# Pairing a minibinder with the edge of a CinA domain

An exposed β-strand offers a binder backbone hydrogen bonds, but water can make those bonds too, and one backbone looks much like another. To be selective, a binder must also suit the side chains nearby. On this target, a CinA C-terminal domain-containing protein from Flavobacteriales, the strand lay beside helices that mixed lysines, glutamates and aromatic rings at close quarters.

All structures and outcomes here came from computation, not from measurement.

Target sequence: MILDKIFDFFLINNLSLSTVESVTGGKLSNSIIKKAGASKFFKGSLVTYSIESKINILQIDKDLIYKFSPVSKEISYEMVKSGKKILNTDYCISTTGNAGPSTNDHFSKVGQIFISIATPQKIITEQLSLNGSREEIIEIIVEKSHKLLLENLIK

Starting binder, 86 residues: RPIIIRLRRRDDGIIYEVEFTLYDNGTLVIWSVRRREGDPNQTSTAIEEVDTKDLVASGEVELRVVARGNRYEAFVNGRKVAEVTN

Modelled complex:
């Protein structure tokens, strides 16, 4: 199981993890904490759903958000960099995107998703184009977040 | 208003891109981007972040990138600030 390998890595290496969520709304952090043992390495999560919460909590420059969109690799990068610093962890995951179903979001297309992993050495961002209902897209983002984290653990 | 330069090459159906983004505050982020042609998914790695604040403090800003194969040199206001391989 992917989560078993993630848990083993953090526990064996005595390292820490945090998350910063927009599109997943807390489902990513929930997927981690519902497995026993998470408290030993998972420090916490920030849910920064609105533009204002990204500015006020993460201290992201509002001009950057409006220039690049809250759904972009640039803002996903800023989210994970800020979250790693605020929560003071070795690793951090950020999620932003448009899970639909509405076309009311003028910043992005439905299914446009960004996941960033901050490691002690670098930040990696995956841009994904996903299909499905809102709930299905959010579930896929959580699963992809676990896979991307596992792939970028530095041993 | 950030300055963005993107340089692309293709090899065996994969697009290799290097992106240089110079922010107003003088931070330069260099991205290595990978994607397969026709695939909407891509992976971007921030391979270098450079503080050029002292070079851009007083006004006009020029970003210049020199590429030779997979090697790239970045210059801000005439001074070399980074060299990366992608």
């Amino acid at each position: 199981m992917i989560l078993d390998k993630i848990f083993d890595f953090f526990l064996i290496n005595n390292l820490s993890l945090s998350t910063v969520e927009s599109v997943t709304g807390g489902k990513l952090s929930n997927s981690i904490i519902k497995k026993a043992g998470a408290s030993k390495f998972f420090k916490g999560s920030l849910v920064t759903y609105s533009i204002e919460s990204k500015i006020n909590i993460l201290q992201i420059d509002k001009d950057l958000i409006y220039k690049f969109s809250p759904v972009s690799k640039e803002i996903s990068y800023e989210m994970v960099k800020s979250g790693k610093k605020i929560l003071n962890t070795d690793y951090c995951i950020s999620t932003t995107g448009n899970a639909g179903p509405s076309t009311n979001d003028h910043f992005s297309k439905v299914g446009q998703i960004f996941i960033s992993i901050a490691t002690p050495q670098k930040i990696i961002t995956e841009q994904l184009s996903l299909n499905g209902s809102r709930e299905e897209i959010i579930e896929i983002i959580v699963e992809k977040s676990h896979k991307l984290l596992l792939e970028n653990l530095i041993k | 208003r950030p300055i963005i330069i993107r340089l692309r090459r293709r090899d065996d159906g994969i697009i290799y891109e290097v992106e240089f983004t110079l922010y107003d505050n003088g931070t330069l982020v260099i991205w290595s981007v990978r994607r397969r042609e026709g695939d909407p998914n891509q992976t971007s790695t921030a391979i270098e972040e450079v503080d050029t604040k002292d070079l851009v403090a007083s006004g006009e800003v020029e970003l210049r990138v020199v590429a030779r194969g997979n090697r790239y040199e970045a210059f801000v206001n005439g001074r070399k600030v980074a060299e990366v391989t992608n």

In the starting model, binder Q42, S44 and A46, on strand 4, paired backbone to backbone with target Q127, T125 and I123. Other side chains on the binder's sheet faced the target's helices.

## Step 1: E19Y/T21M/T43R

The E19Y/T21M/T43R variant was predicted to be a far worse binder than the starting design. On binder strand 2, E19 had formed a salt bridge with target K73, while T21 had grazed target F68. On strand 4, T43 had hydrogen-bonded to target E126.

The variant could not be placed reliably on the target. Losing the charge that complemented K73 may have hurt, but all three side chains grew at once, and their effects could not be separated.

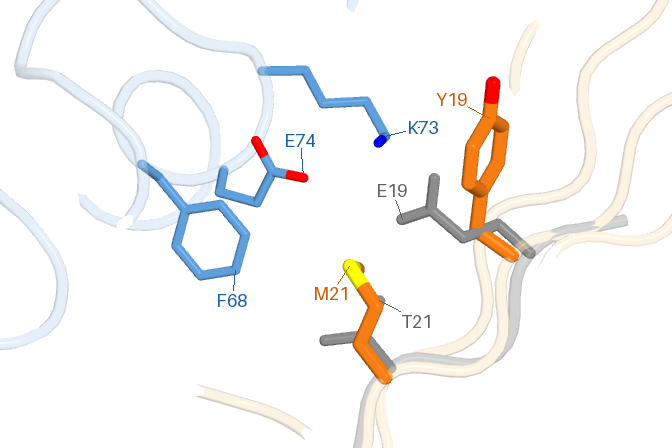
E19Y and T21M are overlaid on the earlier pose near target F68, K73 and E74, with old side chains gray, new ones orange and target residues blue. Throughout, dashed lines are the polar contacts of just the one model drawn; the text follows the consensus of the predictions, so the two can differ.

## Step 2: I4M/P40K/E49L

Benchmarked against the starting design, I4M/P40K/E49L ranked far lower for predicted binding. Binder I4 had rested on target F68, and the loop residue P40 on target S129. Binder E49 had made both a hydrogen bond to target Y77 and a salt bridge with K81.

Leucine can make neither interaction, which offered one plausible cause, although there was no trustworthy model of the new complex to check.

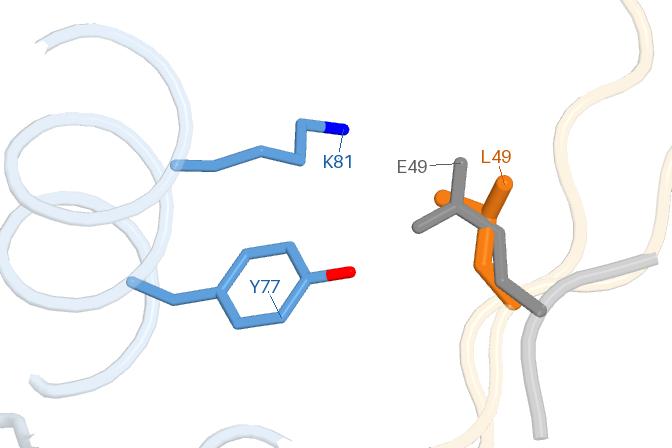
E49L is overlaid on the earlier pose beside target Y77 and K81.

## Step 3: A46P

With A46P in the binder, the complex was predicted to be less stable. A46 had packed against target Y77 and shared a backbone hydrogen bond with I123. Proline touched both residues, and binder W31 gained a contact with target E74, but the hydrogen bond disappeared.

Proline has no backbone NH and fits poorly within a β-strand. The extra packing apparently could not repay the damage to strand pairing.

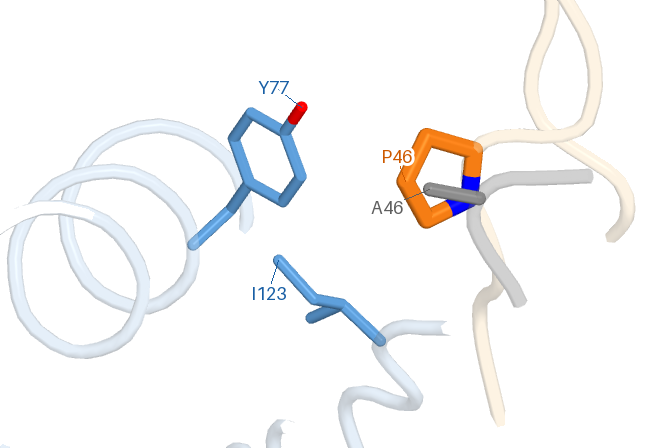
A46P is shown with target Y77 and I123.

## Step 4: E19L

For E19L, computed binding was weaker than that of the starting design. Binder E19 had paired its charge with target K73, whereas leucine only brushed that lysine.

The substitution also removed a negative charge from beside target E74, which might have helped. The result suggested that the salt bridge was worth more than that repulsion cost.

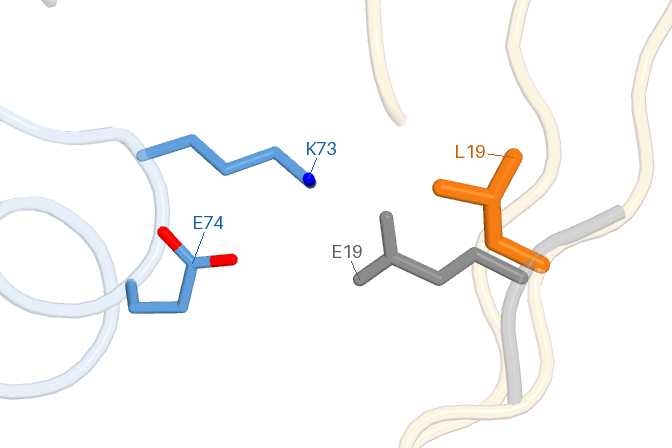
E19L is shown with target K73 and E74.

## Step 5: W31Y/P40G/Q42E

Introducing W31Y/P40G/Q42E gave much looser predicted binding. W31, on binder strand 3, had lain against target K73 and Y77. Binder P40 had touched target S129, and Q42 had supplemented its backbone pairing with target Q127 through packing and another hydrogen bond.

No dependable arrangement emerged. A smaller ring, a more flexible loop and a new charge could each have contributed.

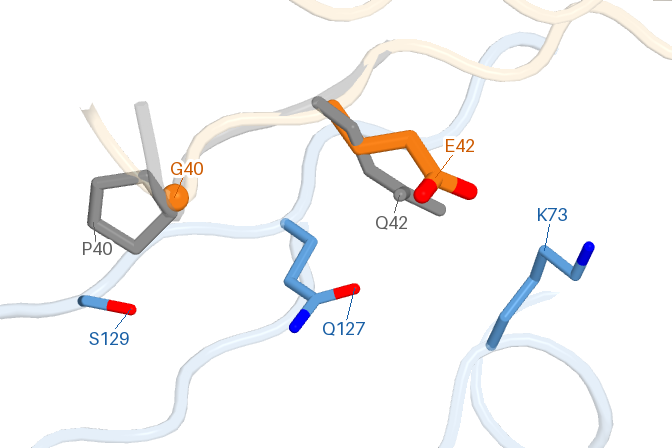
Q42E and P40G are shown with target K73, Q127 and S129.

## Step 6: N41D/T45I/N86D

The N41D/T45I/N86D variant was predicted to be a better binder, and all three substitutions were carried forward. In the binder's loop, D41 kept asparagine's packing on target L128 and its hydrogen bond to the S129 backbone. On strand 4, I45 retained threonine's contact with target I124 and also reached K122. Binder position 86 had no lasting contact before or after.

Aspartate is a strong hydrogen-bond acceptor, and isoleucine favors strands while adding nonpolar surface. Either might have helped, but no substitution was tested alone.

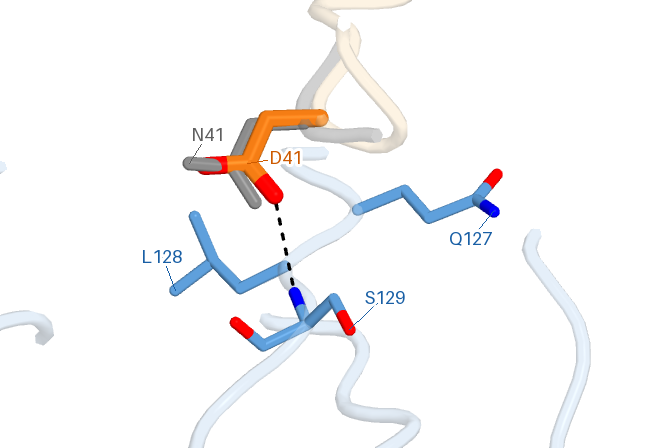
N41D is shown with target Q127, L128 and S129.

## Step 7: R1E/E19R/D41E

Against the best design so far, R1E/E19R/D41E ranked far lower for predicted binding. Binder R1 had sat near target K67, so reversing its charge looked favorable. E19R, however, replaced target K73's salt-bridge partner with a like charge, and D41E lengthened a side chain that had reached the target's S129 backbone.

Harm at position 19 would agree with step 4, but the variant's placement was too uncertain to confirm it.

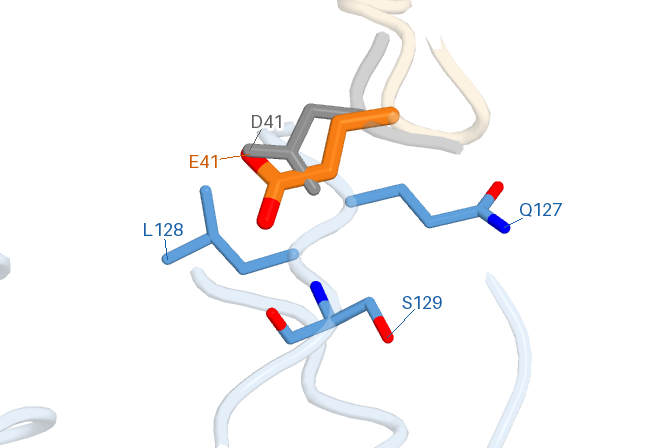
D41E is overlaid on the earlier pose beside target Q127, L128 and S129.

## Step 8: P2E/D41N/E49L

Once the binder acquired P2E/D41N/E49L, the complex was expected to be far less stable, and it had no convincing geometry. Binder P2 had packed against target K67 and F68. D41N restored an asparagine that had made the same contacts as aspartate, while E49L again removed the polar partner of target Y77 and K81.

Both variants containing E49L fared badly, which cast suspicion on it without isolating it.

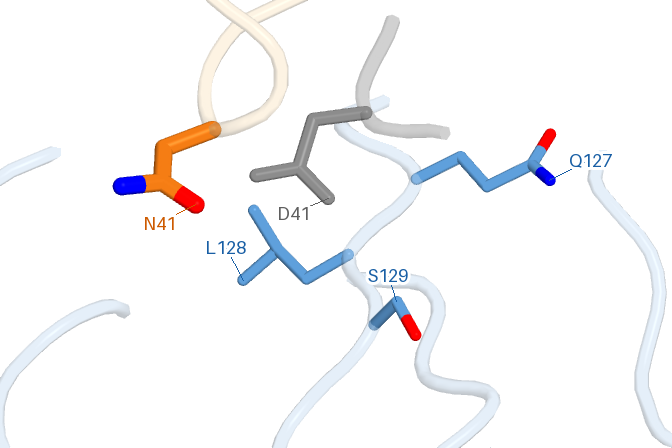
D41N is overlaid on the earlier pose beside target Q127, L128 and S129.

## Step 9: Y23R

The modelled binding of Y23R was stronger than that of the best design so far, and the arginine was kept. On binder strand 2, tyrosine had been touching target L64 and F68. Arginine stayed against L64, left F68 and formed a salt bridge with target E78. Its hydrocarbon stem and charged tip probably suited this boundary between nonpolar and acidic surface.

Elsewhere, binder T21 settled onto target F68, and W31 onto target E74. The gain came even though binder I45 lost target K122 and binder E49 ended up near the like charge of E78.

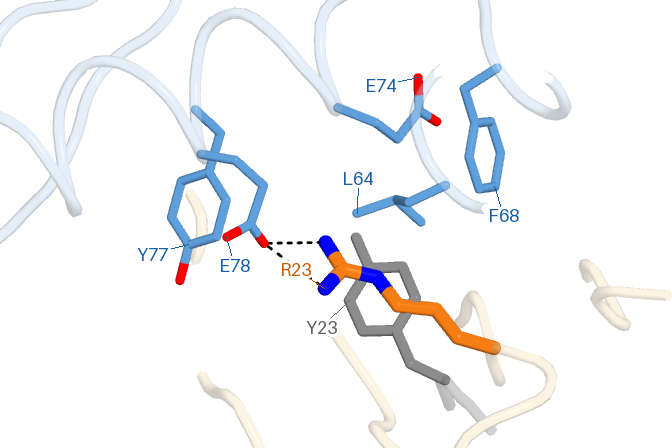
Y23R is shown with target L64, F68, E74, Y77 and E78.

## Step 10: S44T

Introducing S44T left predicted binding about the same, so serine stayed. Threonine preserved the backbone hydrogen bond with target T125 and added packing against K73. This strand position seemed to have room for a methyl group, but the added contact brought no clear benefit.

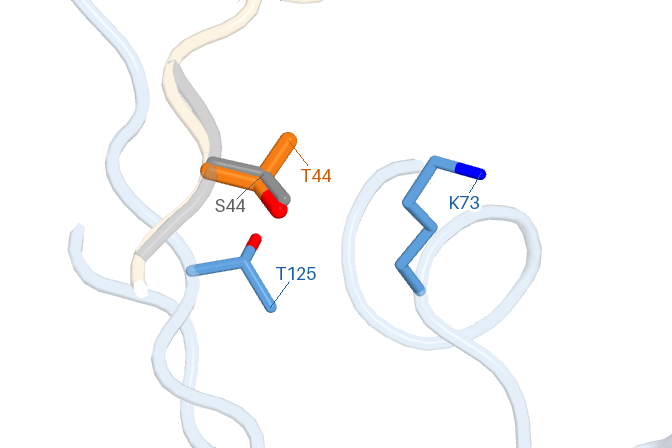
S44T is shown with target K73 and T125.

## Step 11: R23F

The R23F variant was predicted to be a far worse binder than the best design so far. Phenylalanine packed against target L64 and F68, much as tyrosine had, and gave up the E78 salt bridge. Binder T21 also lost target F68, W31 lost target E74, and Q42 lost its side-chain hydrogen bond with target Q127.

With step 9, this suggested that reaching E78 served the wider interface better than an aromatic ring did.

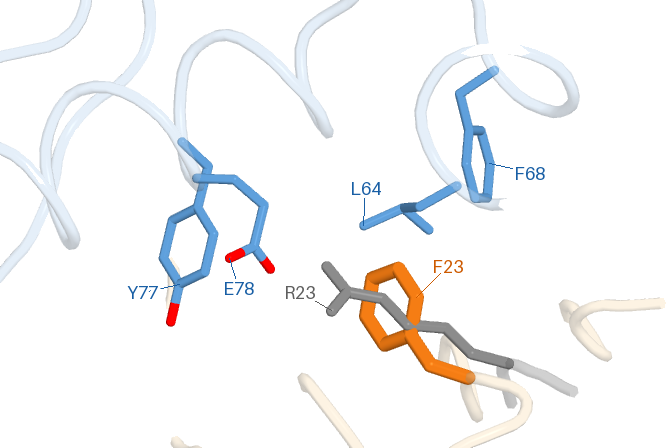
R23F is shown with target L64, F68, Y77 and E78.

## Step 12: R1S/P2W/S44L

Compared with the best design so far, R1S/P2W/S44L ranked far lower for computed binding. Binder position 1 lost a faint contact with target K67. Where P2 had been touching only target F68, tryptophan spread over L64, K67 and F68, and binder T21 came off F68. Binder L44 packed against target E126 but lacked serine's backbone bond to T125.

Leucine's backbone can make that bond, so its loss hinted at a displaced strand. Either bulky newcomer could have been responsible.

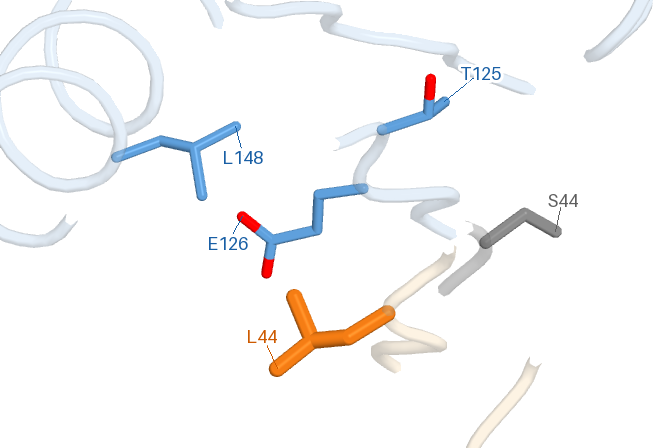
S44L is shown near target T125, E126 and L148, with the old binder overlaid on the new pose.

## Step 13: E19D/W31R/A46E

With E19D/W31R/A46E, the complex was predicted to be far less stable. E19D shortened the binder's reach toward target K73, W31R removed the ring lying on target K73, E74 and Y77, and A46E put a charge where a methyl group had met Y77. Any of these could have disrupted the fit, and the new contacts could not be established.

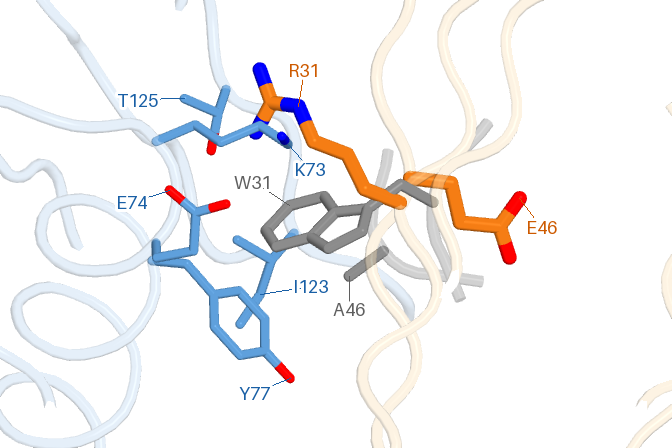
W31R and A46E are overlaid on the earlier pose near target K73, E74, Y77, I123 and T125.

## Step 14: W31R

For W31R alone, predicted binding was far weaker than that of the best design so far, with no credible bound position. Tryptophan's broad face had covered target K73, E74 and Y77. Arginine might in principle pair with E74, but it probably lost too much packing while bringing a positive charge close to K73.

This substitution was enough to cause a large drop, though that did not clear its companions in step 13.

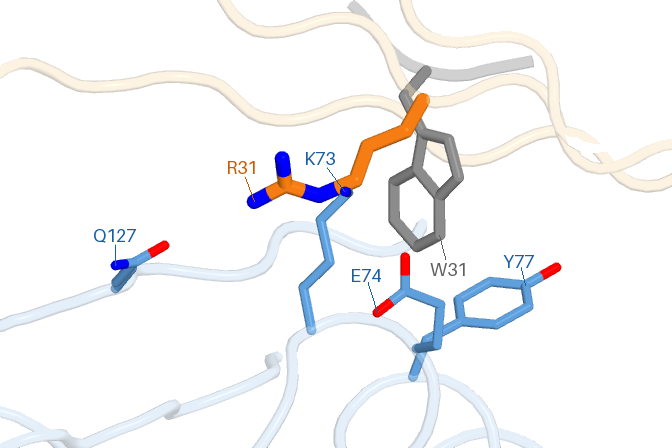
W31R is overlaid on the earlier pose near target K73, E74, Y77 and Q127.

## Step 15: R23S/S44D/E49R

Introducing R23S/S44D/E49R gave much looser predicted binding. R23S removed the binder's salt bridge to target E78, S44D added a charge to the strand paired with target T125, and E49R put a positive residue where glutamate had engaged target Y77 and K81. Poorer charge matching was a likely cause, but no reliable structure was available to apportion it.

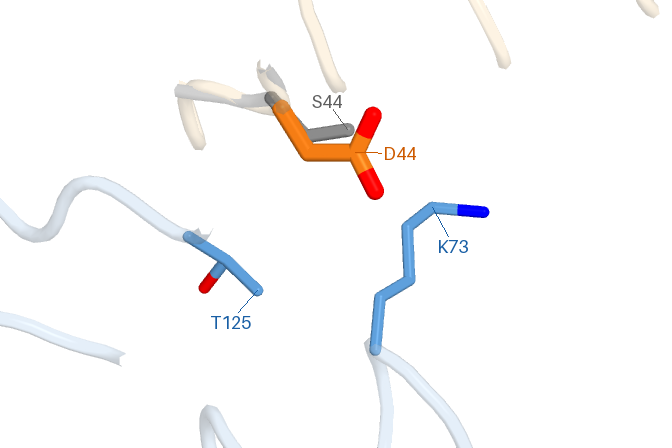
S44D is overlaid on the earlier pose beside target K73 and T125.

## What this target wants

The best design overall came from step 9 and carried Y23R/N41D/T45I/N86D. Its predicted binding was far better than the start's, and its interface was modelled with confidence.

Final sequence: RPIIIRLRRRDDGIIYEVEFTLRDNGTLVIWSVRRREGDPDQTSIAIEEVDTKDLVASGEVELRVVARGNRYEAFVNGRKVAEVTD

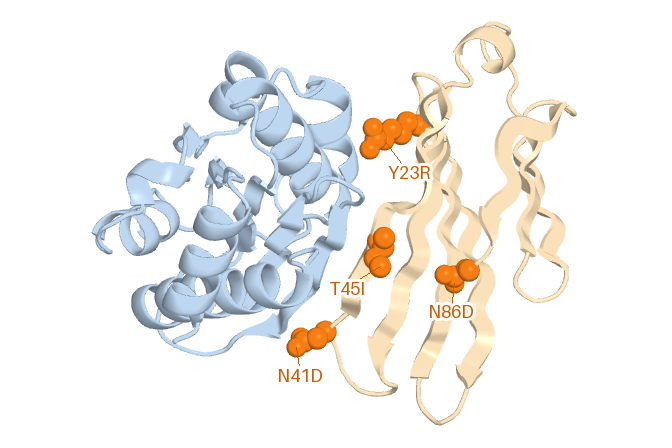
The whole final complex shows the target in pale blue and the binder in pale orange, with side chains that differ from the start as orange spheres.

The predictions favored an intact binder strand, paired through positions 42, 44 and 46 with target Q127, T125 and I123. Small residues suited it, with serine or threonine at 44 and alanine at 46. An aspartate at binder 41 and an isoleucine at 45 were favored too, though only as a group with N86D.

Against the helices, the predictions favored a broad aromatic ring at binder 31 over target K73, E74 and Y77, a glutamate at 19 for target K73, and an arginine at 23 spanning target L64 and E78. Single substitutions supported each of these. Evidence for a glutamate at binder 49, facing target Y77 and K81, came only from combined changes.

The substitutions to avoid were proline in the paired strand, nonpolar residues in place of salt-bridge partners, and arginine in place of the tryptophan. Wherever backbone pairing was lost, extra packing did not rescue predicted binding.